The target is a ParE-like toxin from a type II ParDE toxin-antitoxin system of Anaeroplasma.

Target sequence: MIYSYELTDLVIKDIDDTLNYISNKLCNKKAAIDLMNNIEACINNICAFPLSYSNCNYYLIKDDSIRHAVIKNYILVFKIYDNKIIFLRFKYSKQNKIL

Starting nanobody, numbered sequentially along the chain: EVQLQASGGGFVQPGGSLRLSCAASGATRNTFTAGWFRQAPGKEREFVSAISLIGGGIHYYADSVKGRFTISRDNSKNTVYLQMNSLRAEDTATYYCAWSRGFGYTSPYNYWGQGTQVTVSS

Predicted structure:
Amino acid sequence: MIYSYELTDLVIKDIDDTLNYISNKLCNKKAAIDLMNNIEACINNICAFPLSYSNCNYYLIKDDSIRHAVIKNYILVFKIYDNKIIFLRFKYSKQNKIL
Amino acid sequence: EVQLQASGGGFVQPGGSLRLSCAASGATRNTFTAGWFRQAPGKEREFVSAISLIGGGIHYYADSVKGRFTISRDNSKNTVYLQMNSLRAEDTATYYCAWSRGFGYTSPYNYWGQGTQVTVSS
Repeated sequence: MIYSYELTDLVIKDIDDTLNYISNKLCNKKAAIDLMNNIEACINNICAFPLSYSNCNYYLIKDDSIRHAVIKNYILVFKIYDNKIIFLRFKYSKQNKIL
Repeated sequence: EVQLQASGGGFVQPGGSLRLSCAASGATRNTFTAGWFRQAPGKEREFVSAISLIGGGIHYYADSVKGRFTISRDNSKNTVYLQMNSLRAEDTATYYCAWSRGFGYTSPYNYWGQGTQVTVSS
């Protein structure tokens, strides 16, 4: 079963800010392109196999439907509903990897 | 649903210029790439240019149009533009704009405009 998905305004802004930082401040268009491709591939895999990803305790919230994926040095946080995935946040991964 | 309105085509002599516009309406918030494609009679549709709608607005061009065409965007108007300079007879085609839910310019394009005719002839 392939889930449909939706991006929240917050996750869109998180991604937009990250891509602007990489391409404009770091002047690295290749890395920004690579990250965009990795995010797209990750979203597709999450929609196909959402339960293969670990529960997210990054926000200290105990909700079995909230999970995360690692993309390079970032995490993509999402929530599983019956028939769709909601992408919540895209954050730089901090030192603590207990997630 | 996203609806696209392409405009700005016309008849022009070789060496001339045209500016195409593609205005998007509807549920555009989950679209992240916009592109231009063209199709001449008897030929397959081919990629012309694309721009990221998110991040720093990374651009892409087919080799045949690099240096002559410039893609740009105005996200406040949900509109992308294609400035076409130094037009040649081989640029004659119907130009289609397309918008994608994907981030890459090679991702499938989900929404397509009706097309606008560009004719370059003396």

All structures, and all verdicts on whether a change strengthens, weakens or maintains binding, come from computation rather than measurement.

## Trial 1: I54L and F103S

What happens when the starting nanobody takes I54L in CDR2 and F103S in CDR3?

Prediction: Affinity is much lower, and the variant cannot be placed reliably on the target. In the parent, Ile54 rests against the target's Ile15 and Asp16, while Phe103 covers its helical residues Ile15, Met36, Ile39 and Glu40. A small, polar serine probably leaves that largely hydrophobic patch unfilled, though the substitutions are not separated here.

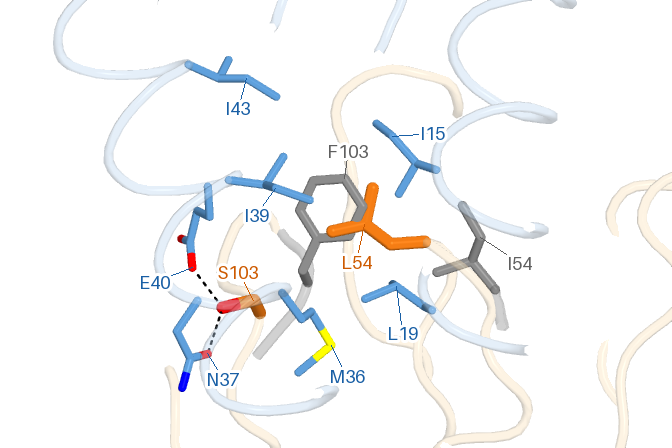
F103S and I54L near target Ile15, Met36, Ile39 and Glu40, with old side chains gray, new ones orange and target residues blue. Dashes in these pictures mark polar contacts in a single prediction; the text goes by what most predictions agree on, which may be fewer bonds.

## Trial 2: F32A and R101M

How does the nanobody fare with F32A in CDR1 and R101M in CDR3?

Prediction: It is predicted to bind far worse, in a different orientation. The parent's Phe32 lies against target Leu7 and Ile12, and its Arg101 only grazes Tyr5. Now Ala32 and Met101 merely brush the target's Met36 and Lys29, respectively. Losing the ring may remove a hydrophobic anchor, but either change could contribute.

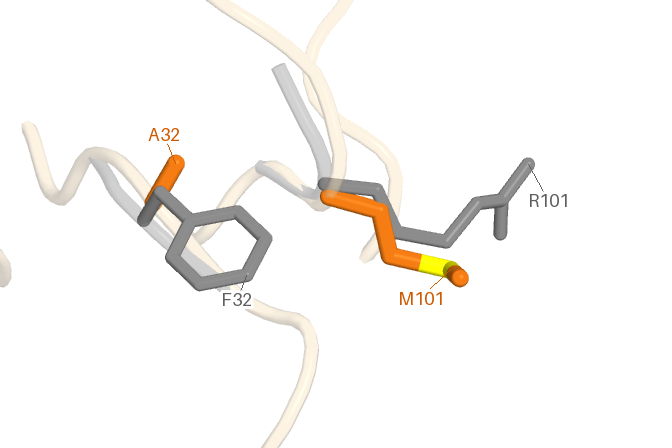
F32A and R101M, with the old binder laid onto the new pose and no target residue close enough to draw.

## Trial 3: N30E and S107Y

What follows from N30E in CDR1 together with S107Y in CDR3?

Prediction: The pair is expected to reduce affinity sharply, and no dependable binding mode emerges. The parent's Asn30 sits loosely beside target Glu6, Leu7 and Ile12, and its Ser107 hydrogen-bonds to Glu40. A new glutamate could be repelled by Glu6, while tyrosine may be too long to take over the serine's bond.

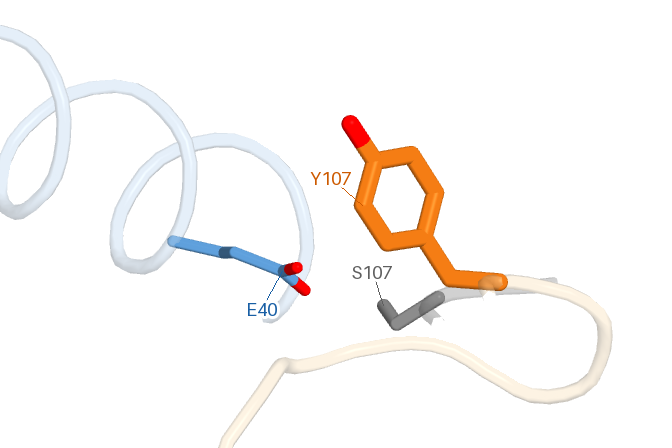
S107Y beside target Glu40, with the variant laid onto the parent's pose.

## Trial 4: R29H and G55N

What is the effect of R29H in CDR1 with G55N in CDR2?

Prediction: Predicted affinity is far lower, and the arrangement of the complex is uncertain. The parent's Arg29 forms salt bridges with target Glu6 and Asp9 and hydrogen-bonds to the backbone of Leu7. Histidine, shorter and mostly neutral, is unlikely to reproduce this. Asparagine may also crowd the spot where the nanobody's Gly55 backbone bonds to target Asp16.

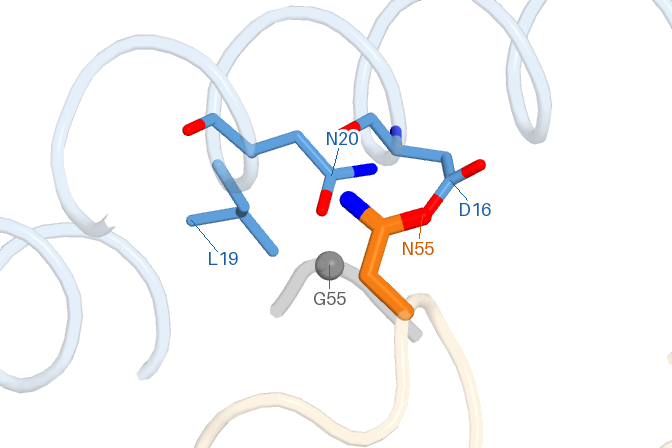
G55N near target Asp16, Leu19 and Asn20, with the variant laid onto the parent's pose.

## Trial 5: F32W

What does the larger ring of F32W do in CDR1?

Prediction: This substitution alone is expected to reduce affinity greatly. Trp32 meets target Leu7 and Ile12 just as phenylalanine does, but over in CDR2 the Gly56 backbone loses its hydrogen bond to target Asn20. The extra bulk may disturb how the neighboring loop sits.

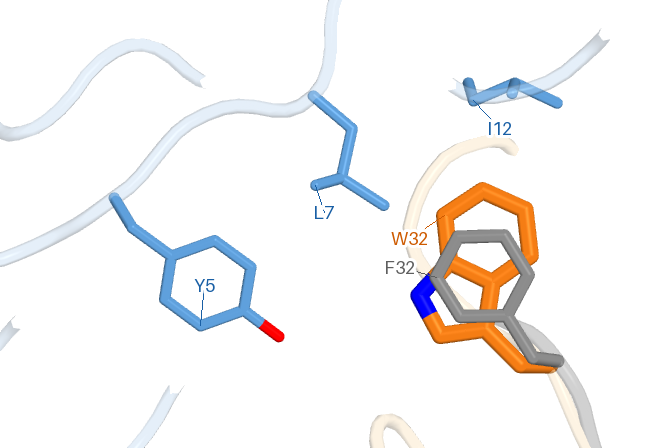
F32W beside target Tyr5, Leu7 and Ile12.

## Trial 6: G55A

How does adding a methyl group to CDR2, through G55A, affect binding?

Prediction: The variant is predicted to bind worse. Ala55 keeps the backbone hydrogen bond to target Asp16 and gains contact with Leu19, but the nanobody's Ile54 loses touch with target Ile15. Even a methyl group seems to nudge this loop out of its close fit, so an added contact need not be a net gain.

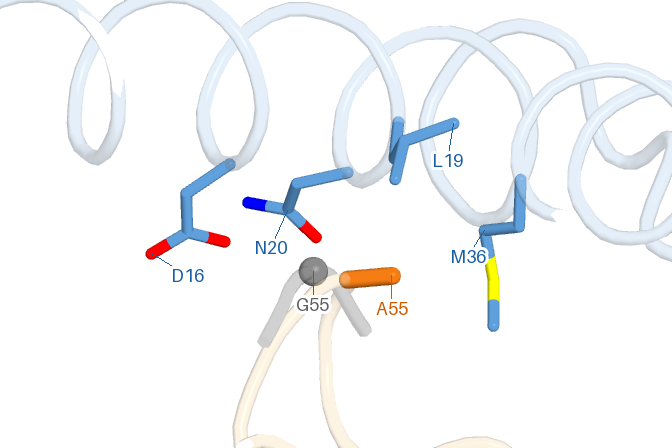
G55A near target Asp16, Leu19 and Asn20.

## Trial 7: N30M

What comes of N30M in CDR1?

Prediction: Predicted affinity is higher. Where Asn30 only skims target Glu6, Leu7 and Ile12, Met30 settles along the strand formed by Tyr5, Glu6 and Leu7. Its longer, flexible, nonpolar side chain plausibly buries surface that asparagine leaves exposed. The N30M design becomes the parent.

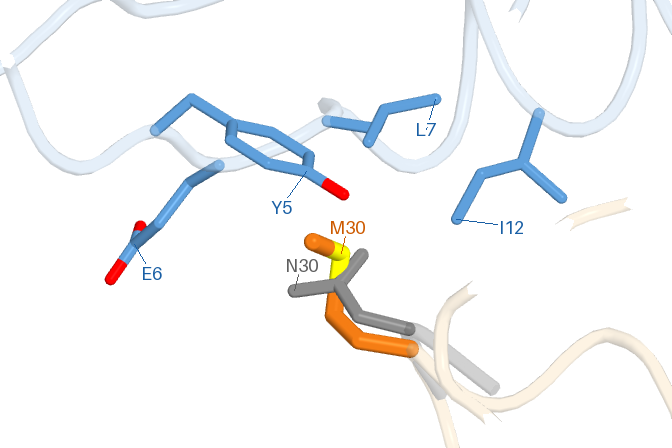
N30M beside target Tyr5, Glu6, Leu7 and Ile12.

## Trial 8: F103L

With Met30 in place, what does F103L do in CDR3?

Prediction: The nanobody is predicted to bind much worse, and it shifts on the target. Leu103 still touches target Ile39 and Glu40, but lacks phenylalanine's contacts with Ile15 and Met36 and its backbone hydrogen bond to Glu40. The nanobody's Ile54 also parts from Ile15. Hydrophobicity alone appears insufficient here, and the ring's breadth probably matters.

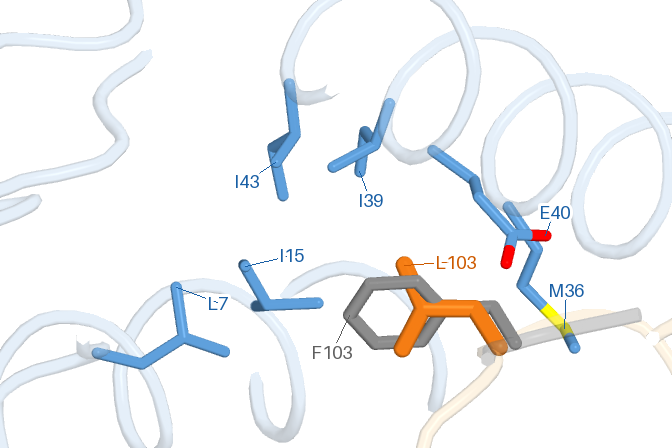
F103L near target Ile15, Met36, Ile39 and Glu40.

## Trial 9: F32W

How does F32W behave next to Met30?

Prediction: Computed affinity is again far lower. Phe32 in this parent leans on target Ile12, and Trp32 reaches Leu7 as well. Elsewhere, however, the nanobody's Gly56 loses its bond to Asn20, Ile58 leaves Ala32, and Phe103 leaves Ile15. Results in both backgrounds suggest that tryptophan is too large for the other loops to stay seated.

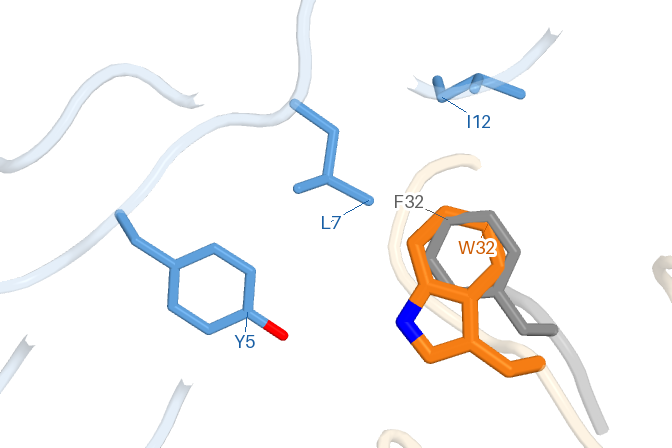
F32W near target Tyr5, Leu7 and Ile12.

## Trial 10: R101N

What happens when R101N removes a positive charge from CDR3?

Prediction: Predicted affinity is essentially unchanged. Arginine and asparagine alike make only glancing contact with target Tyr5, so this position probably contributes little directly. The nanobody's Met30 loses contact with target Leu7 at no evident cost. The parent keeps Arg101.

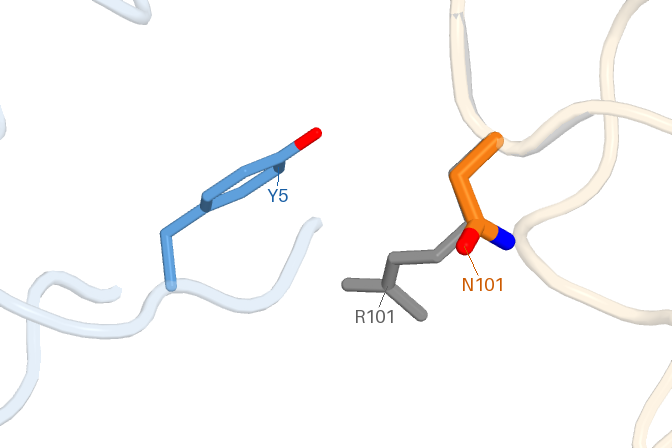
R101N beside target Tyr5.

## Trial 11: G55S and I58T

How does CDR2 respond to the hydroxyl-bearing pair G55S and I58T?

Prediction: Together they are expected to reduce affinity severely, leaving no trustworthy model of the complex. The parent's Ile58 nestles against target Lys29, Ala32 and Ile33, a largely nonpolar contact that threonine may serve poorly. Serine adds a side chain where the Gly55 backbone bonds to target Asp16, and where even alanine is unfavorable. Either could be responsible.

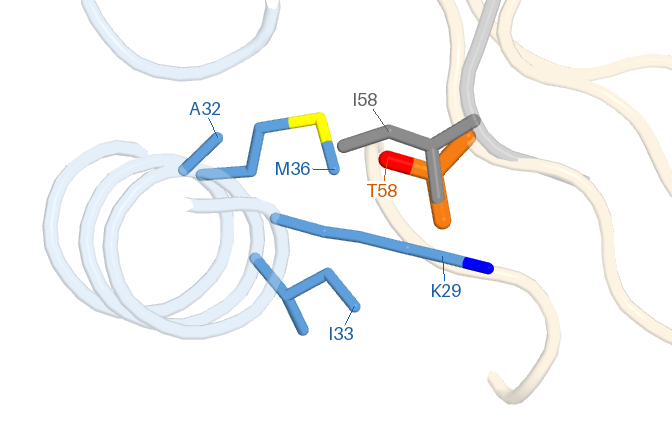
I58T near target Lys29, Ala32, Ile33 and Met36, with the variant laid onto the parent's pose.

## Trial 12: F32Q and G56L

What results from F32Q in CDR1 combined with G56L in CDR2?

Prediction: This variant is predicted to bind far worse and docks another way. The parent's Phe32 contact with target Ile12 and Gly56 backbone bond to Asn20 both disappear. Instead, Gln32 skims the target's Lys29 and Ile33, and Leu56 lands on Glu40 and Ile43. Polarity at one site and bulk at the other may each disfavor the original fit.

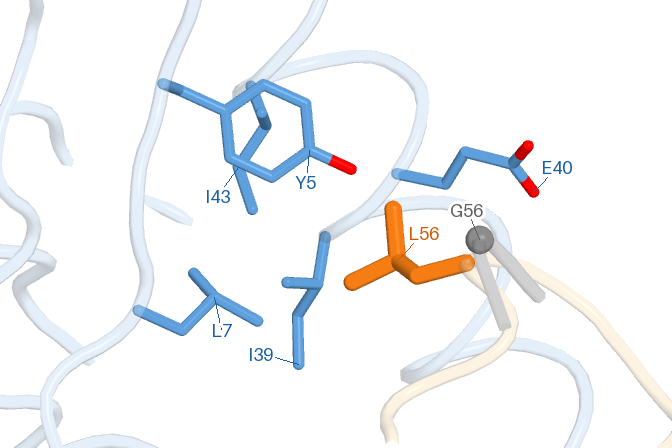
G56L near target Ile39, Glu40 and Ile43, with the old binder laid onto the new pose.

## Trial 13: I58V

What does shortening a CDR2 side chain with I58V do?

Prediction: It is expected to leave affinity about the same. Val58 keeps contact with target Ile33 and trades Lys29 and Ala32 for Met36, while the nanobody's Met30 slips off target Leu7. A smaller branched, nonpolar residue apparently serves this helical surface about equally well. Ile58 stays in the parent.

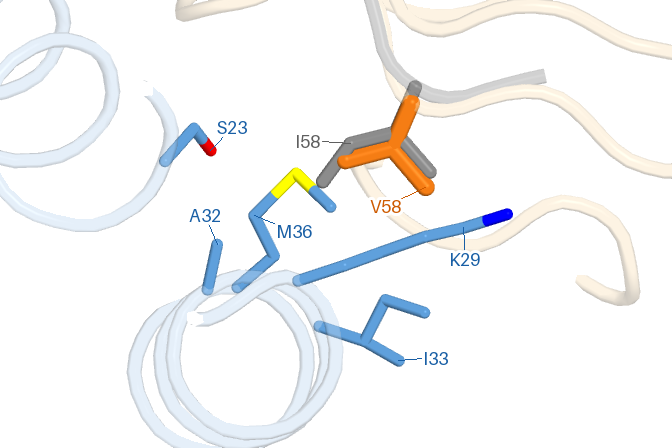
I58V near target Lys29, Ala32, Ile33 and Met36.

## Trial 14: I54L and F103L

How do two leucines, I54L in CDR2 and F103L in CDR3, fare together?

Prediction: Predicted affinity is much lower. Leu54 retains target Asp16, and Leu103 retains Met36, Ile39 and Glu40, including the backbone hydrogen bond. Neither reaches target Ile15, and the nanobody's Ile58 loses Ala32. Uncovering Ile15 is a plausible cause, shared with trial 8. Since F103L is so costly alone, the role of I54L remains unclear.

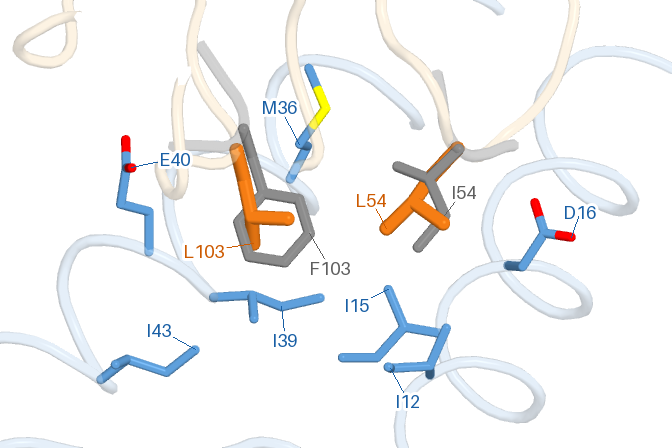
F103L and I54L near target Ile15, Asp16, Met36, Ile39 and Glu40.

## Trial 15: F32V and G56S

What is the outcome of F32V in CDR1 with G56S in CDR2?

Prediction: The design is predicted to bind much worse, with no convincing placement on the target. Valine is nonpolar but may be too short to replace Phe32 against target Ile12. Serine may restrict the backbone shape that lets the nanobody's Gly56 bond to target Asn20. Their separate effects are unknown.

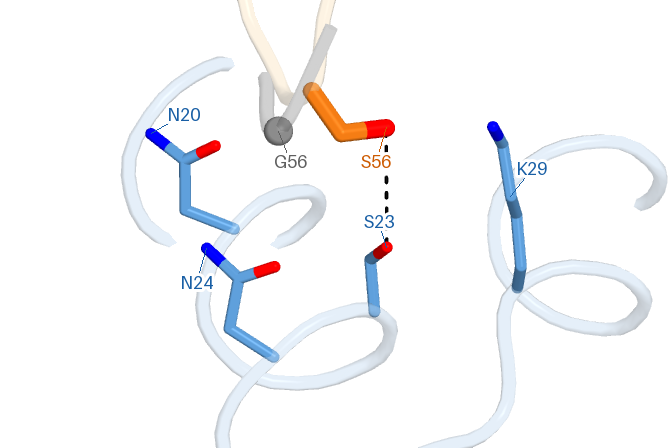
G56S near target Asn20, Ser23, Asn24 and Lys29.

## Trial 16: G102K and G104S

What happens when G102K and G104S replace the glycines flanking Phe103 in CDR3?

Prediction: The pair is expected to enhance affinity. Gly102 hardly meets target Glu40, whereas Lys102 lies along it and hydrogen-bonds to Asn44. Ser104 preserves glycine's backbone bond to Glu40. A positive charge should suit this acidic neighborhood, and replacing glycines may steady the loop, but neither substitution is tested alone. Both are carried into the parent.

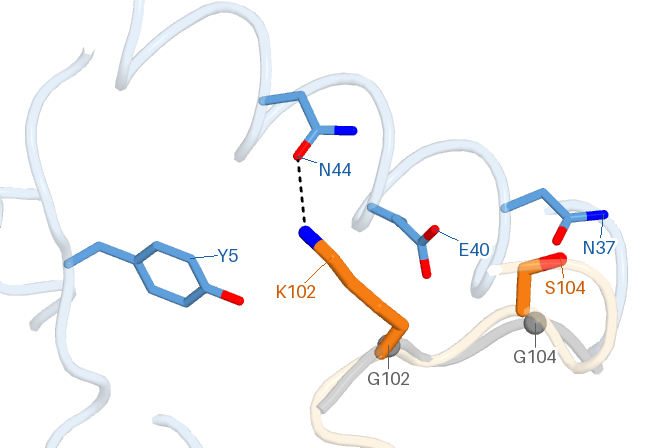
G102K and G104S near target Asn37, Glu40 and Asn44.

## Trial 17: R29D and S107N

What do R29D in CDR1 and S107N in CDR3 do to this parent?

Prediction: Computed affinity is far lower, and the binding geometry is unresolved. The parent's Arg29 pairs with target Glu6 and Asp9, bonds to the Leu7 backbone and rests on Ile12. Aspartate would likely turn that charge attraction into repulsion. Asparagine may also fail to reproduce the bond from Ser107 to target Glu40, so the loss cannot be assigned to one change.

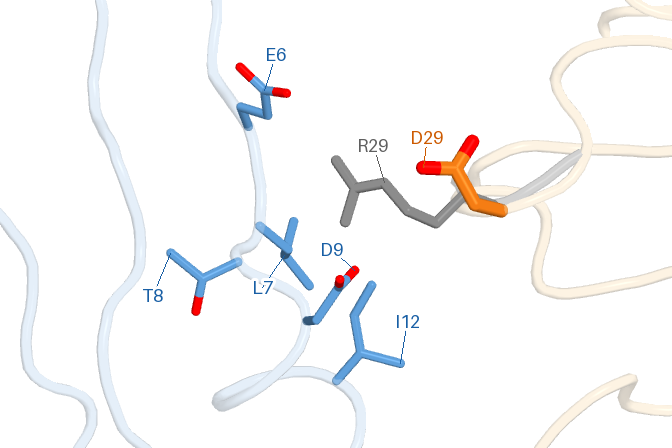
R29D near target Glu6, Leu7, Asp9 and Ile12, with the variant laid onto the parent's pose.

## What this target wants

The best design carries N30M, G102K and G104S. It is predicted to bind far better than the starting nanobody, with a confidently modelled interface.

Final sequence: EVQLQASGGGFVQPGGSLRLSCAASGATRMTFTAGWFRQAPGKEREFVSAISLIGGGIHYYADSVKGRFTISRDNSKNTVYLQMNSLRAEDTATYYCAWSRKFSYTSPYNYWGQGTQVTVSS

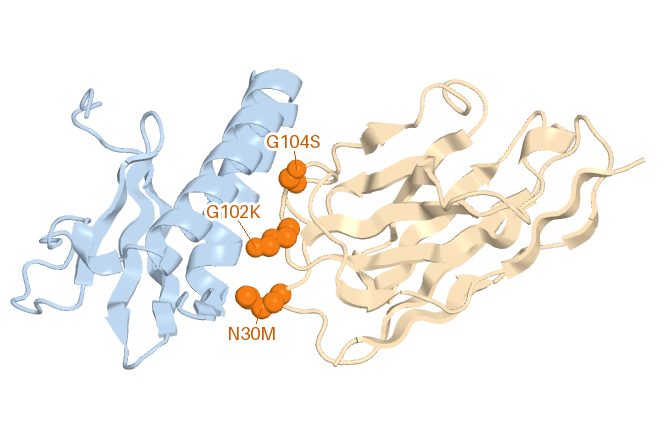
The whole final complex, with the target pale blue, the binder pale orange and side chains that differ from the start as orange spheres.

In CDR1, the predictions favor a long, positive Arg29 facing target Glu6 and Asp9, and a flexible, nonpolar Met30 along the strand from Tyr5 to Leu7. Position 32 appears to need phenylalanine's size against target Leu7 and Ile12.

In CDR2, they favor keeping Ile54 against target Ile15, with glycines at 55 and 56 whose backbones bond to Asp16 and Asn20. Position 58 accepts isoleucine or valine against target Ile33.

In CDR3, they favor the Phe103 ring across target Ile15, Met36, Ile39 and Glu40. Around it, Lys102 reaches target Asn44, while the Ser104 backbone and Ser107 bond to Glu40. Position 101 tolerates arginine or asparagine.

The clearest things to avoid are tryptophan at 32, alanine at 55 and leucine at 103, each predicted to weaken binding on its own. Changing Arg29, Ile54, Gly56 or Ser107 also looks risky, although that evidence comes only from paired substitutions. Overall, the predictions favor filling out loose contacts while preserving those that already fit closely.